A binder for this site has to cover a patch of valine and leucine side chains on the target's strands while accommodating the acidic and basic residues around it. Burying nonpolar surface is generally favorable, but burying a charge without a partner is costly. The target is a regulatory protein from Micrococcales, possibly a single domain of it, and the binder is a nanobody. Every structure and binding outcome described here is computed, not measured.

Target sequence: MRQIPVDQAALGGLVAVGVRPKMIRPDGGQGEPHQKGNADGLPVWSVEVLRRGDAEEASELLNVSVASSTRPEADGPVTFSGLAGIPWNFNGKSGVAFVAAGVSPASGSGRQGSKPGAEG

Starting nanobody: EVQLVESGGGLVQPGGSLRLSCVGSGRNIIFLLSGWYRQAPGQEPEFLARILDGGSTSYADSVKGRFTISRDLAKSTVYLQMDYLKPEDTAVYYCNAVAPSSLRLAWGQGTQVTVSS

Structure prediction before any mutation:
């Protein structure tokens, strides 16, 4: 599977709006769901980000997979390290999965606010 | 910081309907993203519906066809119309939103919905 580097600056601002364990069902969907692990055994998380639009384009949502031993603390403006796209095709449908090596607050964003118990 | 206030919760019989409202504290705010979640006691929060600034919507499979998200941009209000309610829809319902002025997800205080005969 080929990864295609993404020029994150060209996407505009990215705003994290949720972090969830990335769940899979093994063996063609027959097993119990569990959190995906990467090749090193780290848990994989799905970071949901809003790519902010402008006067000409509406905002859109992306999911970026990040492997980390702990749940990433991602809320508000963020920057990903090693952001890449993985093209996929299945049964006549196609798309791009996004992955990154890590996630951190964007420059000038030093605080986190979250509602207790509200993040899934 | 934007404040969000939910209203419209209450007790309803199975098969009934409710409409929830979420009002933002600013004037003429077009949220980049707004949405609805719910949480029952002892359970994790569940995504229900979302609307982006361009008007596109998405729904959880568990509520498609029964719940409808909408908004009134002039009133800075987001709605959740809930039809064909079931006892398993019983939960505290929360709205959330990202305003362009803050770029952080804000949450309302929640409104209780109870579906019981």
């Amino acid at each position: 599977m080929r990864q295609i580097p993404v020029d994150q600056a060209a996407l505009g601002g990215l705003v994290a709006v949720g972090v969830r364990p990335k769940m899979i069902r093994p063996d063609g969907g027959q097993g119990e769901p569990h959190q995906k692990g990467n090749a090193d055994g780290l848990p994989v998380w799905s970071v949901e980000v809003l790519r902010r639009g402008d006067a000409e384009e509406a905002s859109e949502l992306l999911n970026v997979s990040v492997a980390s031993s702990t749940r990433p603390e991602a809320d508000g403006p963020v920057t990903f390290s090693g952001l890449a796209g993985i093209p996929w095709n299945f049964n006549g449908k196609s798309g791009v999965a996004f992955v990154a090596a890590g996630v951190s607050p964007a420059s000038g964003s030093g605080r986190q606010g979250s509602k207790p118990g509200a993040e899934g | 910081e934007v404040q969000l206030v939910e209203s419209g919760g209450g007790l309803v019989q199975p098969g009934g309907s409710l409409r929830l409202s979420c009002v933002g504290s600013g004037r003429n705010i077009i949220f980049l993203l707004s949405g609805w979640y719910r949480q029952a006691p002892g359970q994790e929060p569940e995504f229900l519906a979302r609307i982006l600034d361009g008007g596109s919507t998405s729904y959880a499979d568990s509520v498609k066809g029964r719940f409808t998200i909408s908004r009134d941009l002039a009133k800075s209000t987001v709605y959740l119309q809930m039809d064909y309610l079931k006892p398993e829809d019983t939960a505290v319902y929360y709205c959330n939103a990202v305003a362009p002025s803050s770029l952080r997800l804000a949450w309302g205080q929640g409104t209780q919905v109870t579906v019981s005969s």

Numbering runs sequentially along each chain and follows no antibody scheme. In the starting model, the binder's L32 and L33 (CDR1), L52 (CDR2), and L103 and L105 (CDR3) between them cover target V15, V17, L50, L61 and P77. Binder R50 forms a salt bridge with target E48, while binder D53 and R104 hydrogen-bond to target S59 and D75, respectively. This design is the first running best, and each variant is made from and compared with the running best of the moment.

As a result of L33M/L52T/L103S, much of the predicted affinity is lost. The three binder leucines rest against target V15, V17, L50, L61 and their neighbors, and the variant cannot be placed reliably. Two become small and polar, which plausibly strips away nonpolar cover, though no single replacement can be blamed.

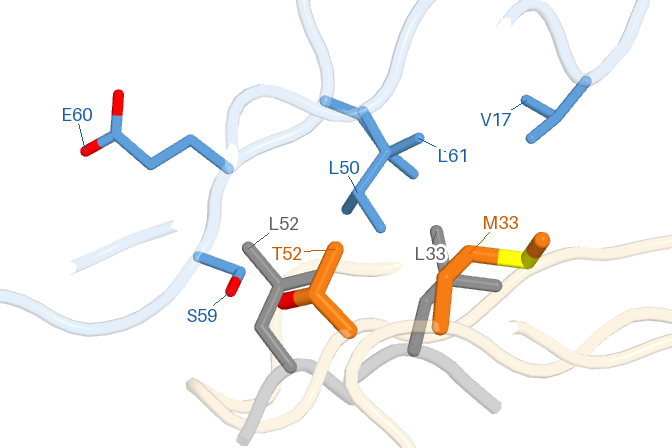
L52T and L33M near target V17, L50 and L61, with old side chains in gray, new ones in orange and target residues in blue. In every panel, a dashed line is a polar contact in that particular model; the text counts only contacts that most of the models share.

When L33Y is introduced into the running best, predicted binding is essentially unchanged. The tyrosine meets target V17, L50 and L61 just as the leucine does, so there seems to be room for a ring. Elsewhere, gains and losses in CDR3 may cancel, and the starting design stays.

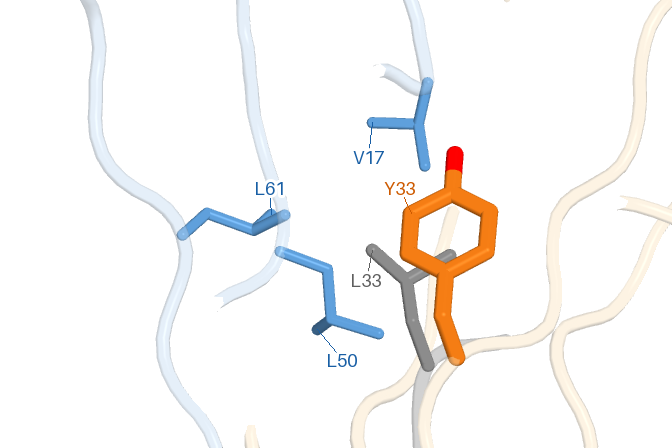
L33Y with target V17, L50 and L61.

For L32I/D53W, the predicted change in binding is a large decrease. Binder L32 lies against target L50 and R52, and D53 hydrogen-bonds to target S59. The variant has no dependable pose, so altered branching and a bulky ring in a polar spot both remain possible causes.

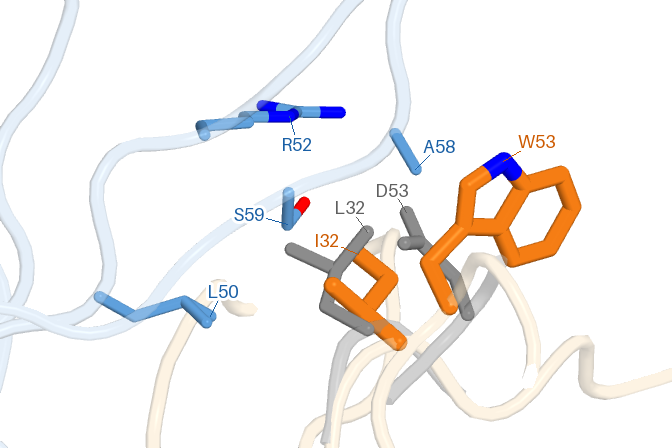
L32I/D53W laid onto the earlier pose, with target L50, R52 and S59.

R50L/D53S/R104N is worth a look, because it severely impairs predicted binding. It replaces three charged binder residues that engage target E48, S59 and D75, and no convincing pose emerges. Losing several polar anchors at once may be too much.

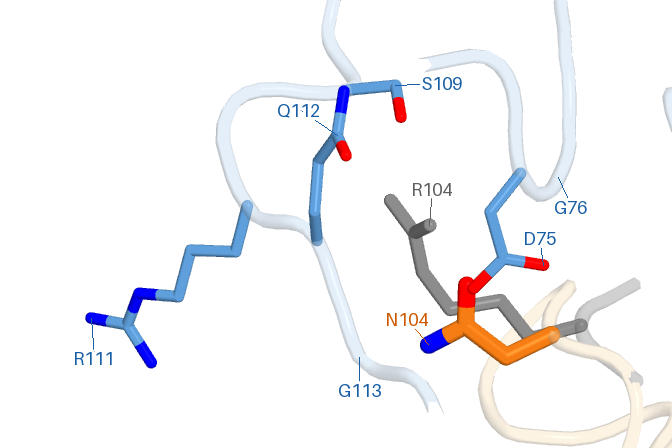
R104N laid onto the earlier pose, with target D75, G76 and R111.

Variant L33G behaves as a weaker binder in the model. Glycine only grazes target L50, giving up the leucine's contacts with V17 and L61, and the nanobody shifts. Since tyrosine is tolerated here, the position appears to need hydrophobic bulk more than one exact shape.

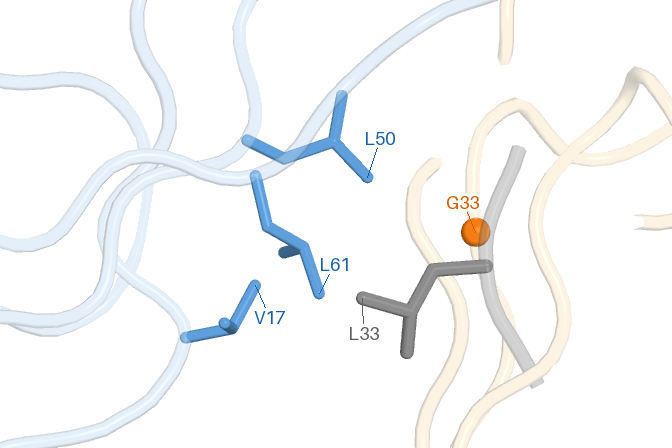
L33G with target V17, L50 and L61.

With R50M/L52Q/L103T, predicted affinity falls sharply. The binder loses the charge that pairs with target E48, along with leucines that cover target L61, V15 and P77. No reliable pose remains to show which loss matters, although polar side chains seem a poor match for those nonpolar partners.

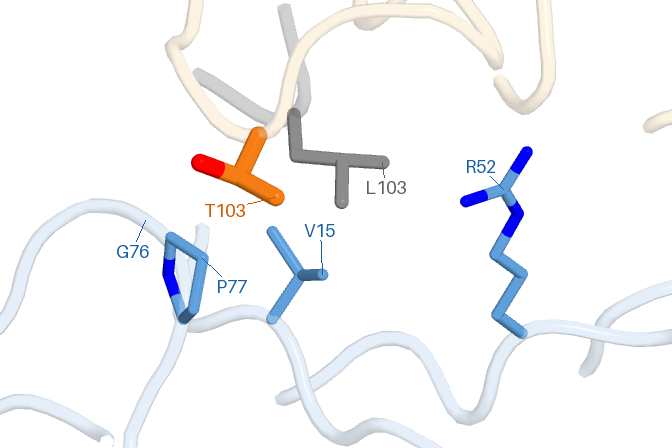
L103T laid onto the earlier pose, with target V15, R52 and P77.

When L32V/L103I enters the running best, predicted binding is weakened. Binder V32 still reaches target L50 and R52, but I103 keeps only P77 and loses V15 and R52. Both side chains remain hydrophobic, so reach or branching may be the issue.

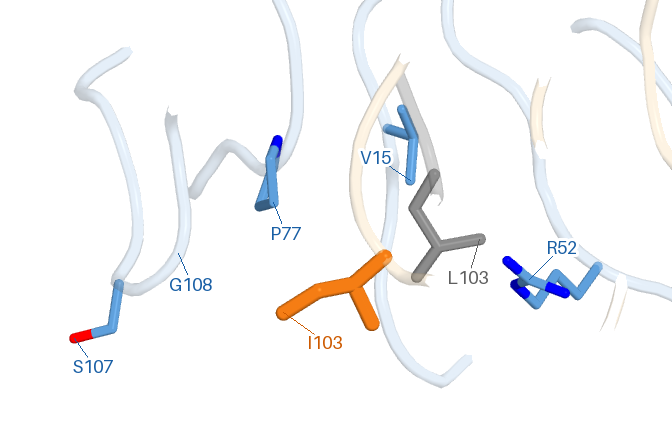
L103I with target V15, R52 and P77.

The computed effect of L32Q/D53L is a large drop in binding. Binder Q32 stays against target R52 and gains a hydrogen bond to S59, but leaves L50. Binder L53 cannot make the aspartate's hydrogen bonds and finds no lasting partner. The exchange seems to put polar and nonpolar groups where each is least useful.

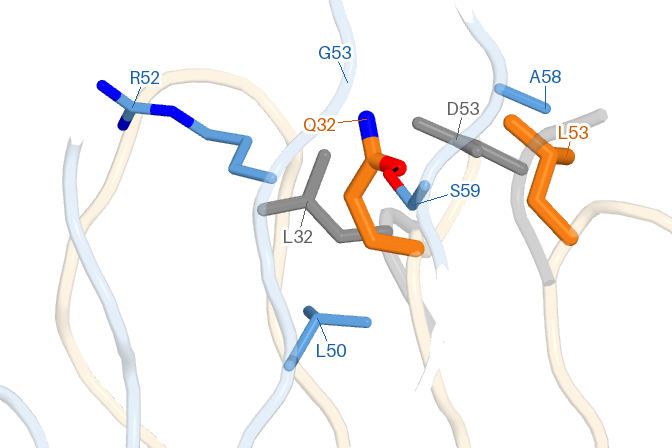
L32Q/D53L with target L50, R52 and S59.

L103R/R104W is of interest because it hardly moves predicted binding. Binder R103 retains only target P77. W104 gives up a hydrogen bond to the backbone of target D75, but spreads over D75–P77 and S109–Q112 and bonds to the backbone of G110. That new surface may offset the lost leucine contacts; the running best is unchanged.

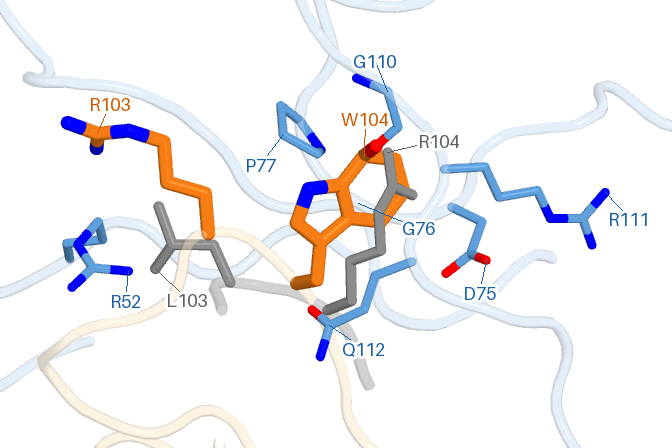
L103R/R104W with target R52, D75, P77 and R111.

Variant R50Y is modelled as equivalent to the running best and is not kept. The tyrosine preserves the contact with target L61 but cannot form the salt bridge to E48. That bridge therefore looks dispensable, at least with tyrosine in its place.

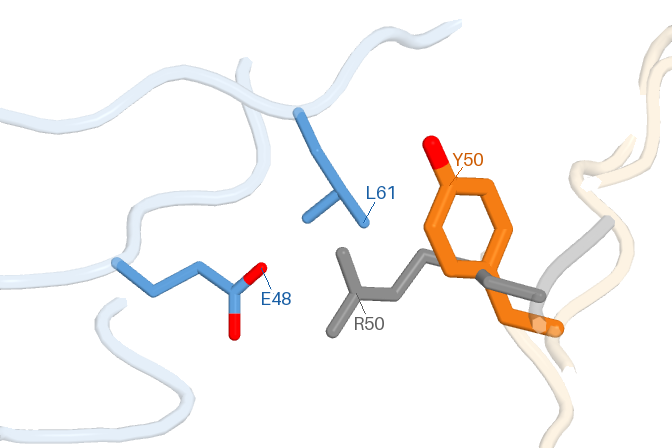
R50Y with target E48 and L61.

As a result of L103R/R104K, predicted affinity declines. Binder R103 bonds to the backbone of target G12 but sits close to the like-charged R52, while K104 loses the bond to D75 and the pose moves. Comparison with L103R/R104W suggests that tryptophan offers compensation that lysine cannot.

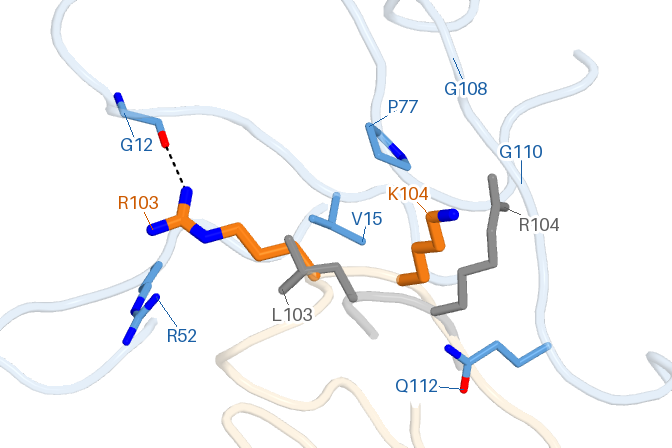
L103R/R104K with target G12, R52 and G108.

When L33Y/V98I is introduced, predicted binding improves, and this variant becomes the running best. In CDR3, V98 only brushes target V15, V17 and L50, whereas I98, one carbon larger, packs against all three. Binder Y33 holds target V17 and L61. Because L33Y alone is neutral, the isoleucine probably supplies the gain by filling a gap, though it may depend on the tyrosine.

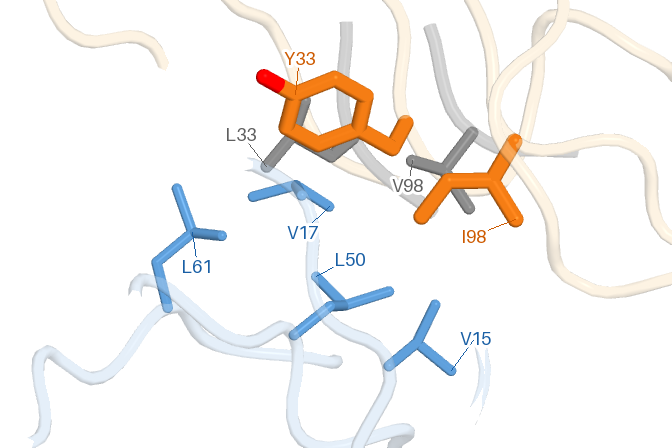
L33Y/V98I with target V15, V17, L50 and L61.

For A106R, the predicted change in binding is an increase, and the replacement is carried forward. The CDR3 alanine has no stable target contact, and the arginine makes only a glancing one with target D75. Attraction to that acid is plausible, but the contacts do not really explain the gain.

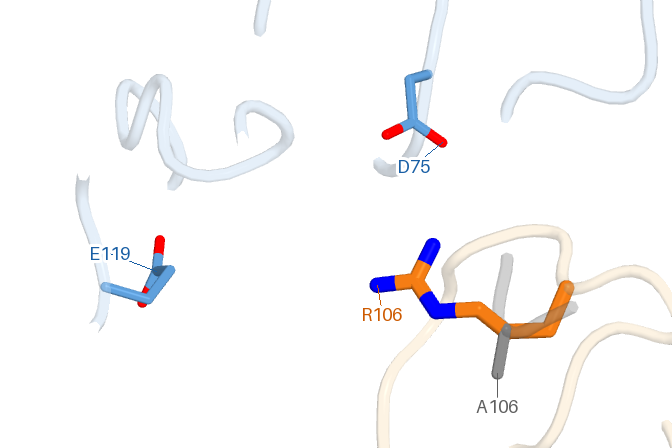
A106R with target D75 and E119.

L32F/G54V merits attention because it greatly impairs predicted binding. Binder F32 keeps target R52 but loses L50, while V54 in CDR2 presses on target A58, which the glycine hardly reaches. The ring may fit poorly, or the loop may need glycine's flexibility; this pair cannot separate the two.

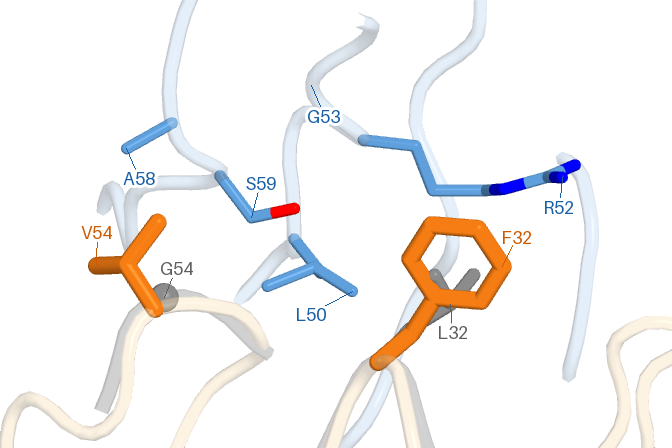
L32F/G54V with target L50, R52 and A58.

Variant R50F/L52I behaves as a far weaker binder in the prediction. Binder F50 keeps target L61 without the E48 salt bridge, and I52 adds target L50 and S59 to the leucine's E60 and L61. These contacts do not account for so large a loss. The earlier tolerance of R50Y casts some suspicion on the isoleucine, without isolating it.

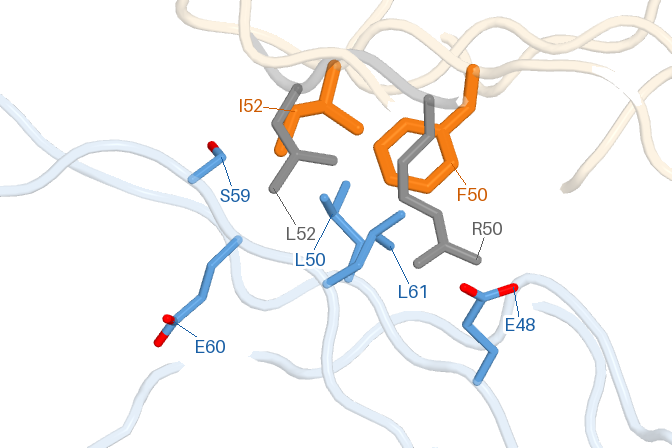
R50F/L52I with target E48, L50, E60 and L61.

With L105V, predicted affinity goes down. The valine still lies against target V17 and adds a backbone hydrogen bond to D75, but the pose shifts. In this background, the shorter side chain may keep its contact only at the cost of reseating the nanobody.

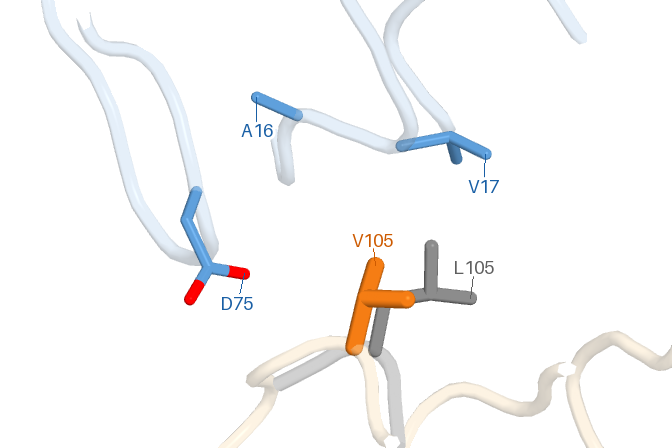
L105V with target A16, V17 and D75.

When L52A/I98L/L103F is introduced, predicted binding is greatly weakened. The original binder residues meet target E60, L61, V15, R52 and P77, and the variant has no trustworthy pose. All three replacements are nonpolar, which suggests that hydrophobicity without the matching size and shape is not enough.

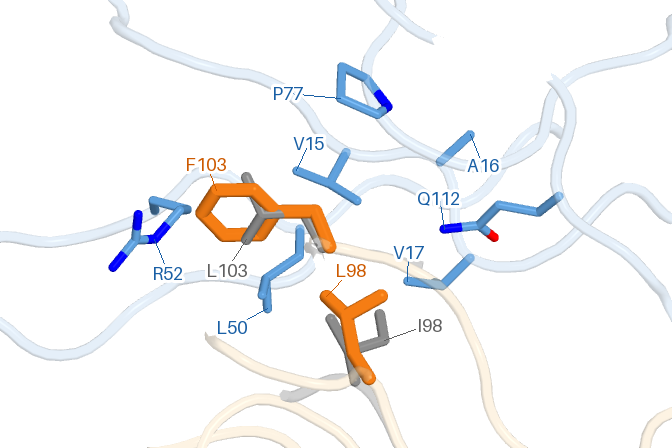
I98L and L103F with target V15, V17, L50 and P77.

For R50Y/L103K/L105M, the computed change in binding is a steep decrease. Binder Y50 keeps target L61 but not E48, M105 keeps V17, and K103 only skims V15, R52 and P77. Binder L52 also leaves target L61, and binder R104 loses the salt bridge it makes with D75 in the running best. A lysine near target R52 is a plausible culprit, though it is not tested alone.

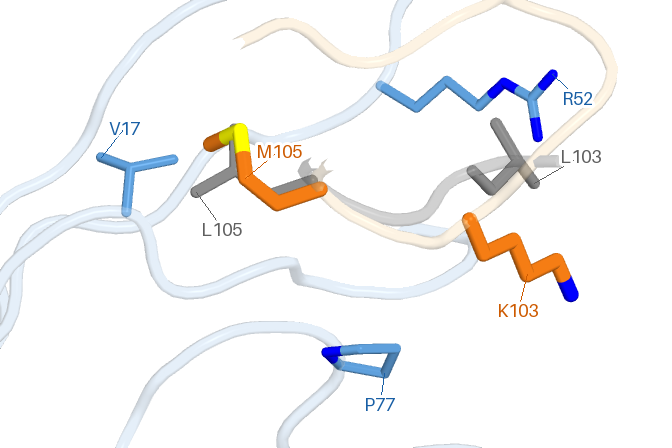
L103K/L105M with target V17, R52 and P77, the old binder laid onto the new pose.

D53E/P100E/L105V is worth a look, because it improves predicted binding, and it becomes the running best. Binder E53 trades a hydrogen bond to target S59 for a salt bridge with target R52. In CDR3, E100 packs against and pairs with that same arginine, which the proline scarcely touches. V105 stays on target V17. Since L105V alone is unfavorable, the glutamates probably drive the gain, but their shares are unknown.

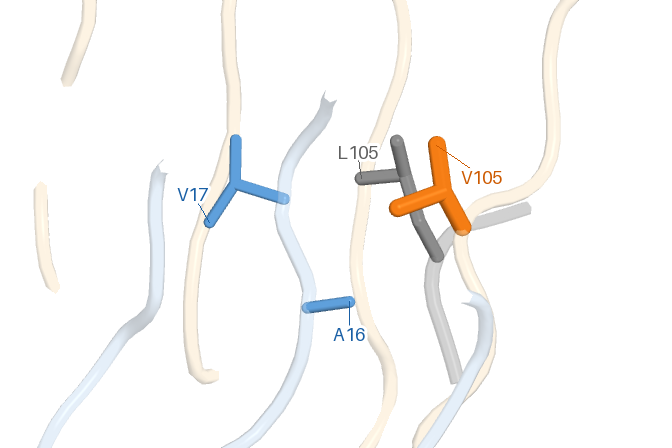
L105V with target A16 and V17.

This variant is the overall best. It carries L33Y/D53E/V98I/P100E/L105V/A106R, has a confidently modelled interface, and is predicted to bind far better than the starting nanobody.

Final nanobody: EVQLVESGGGLVQPGGSLRLSCVGSGRNIIFLYSGWYRQAPGQEPEFLARILEGGSTSYADSVKGRFTISRDLAKSTVYLQMDYLKPEDTAVYYCNAIAESSLRVRWGQGTQVTVSS

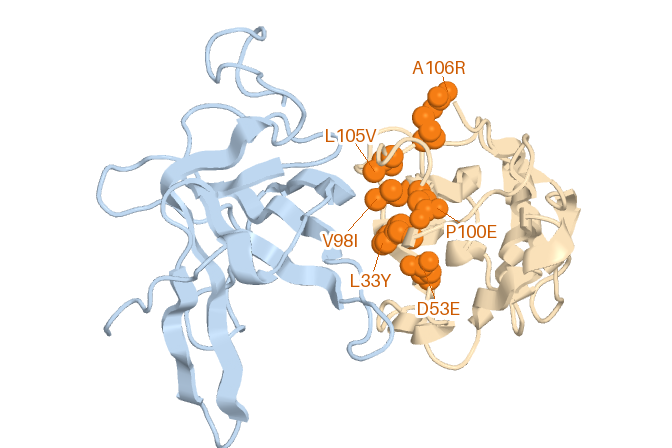
The whole final complex, with the target in pale blue, the binder in pale orange and the side chains that differ from the start as orange spheres.

The predictions favor closely fitted nonpolar cover over target V15, V17, L50, L61 and P77. On the binder, that means leucine or tyrosine at 33, isoleucine at 98, and leucines at 32, 52 and 103, although those three are only ever replaced in combination. Position 105 covers target V17 with leucine, or with valine when the two glutamates accompany it.

Around this core, the predictions favor complementary charges: glutamates at binder 53 and 100 for target R52, and arginines at 104 and 106 near target D75. Binder position 50 accepts arginine or tyrosine against target L61, so pairing with E48 appears optional. They disfavor removing the side chain at 33, making the core leucines small or polar, and placing positive charge at 103, beside target R52, without compensation nearby. Even swaps between similar hydrophobic residues call for caution, because shape seems to matter here as well as chemistry.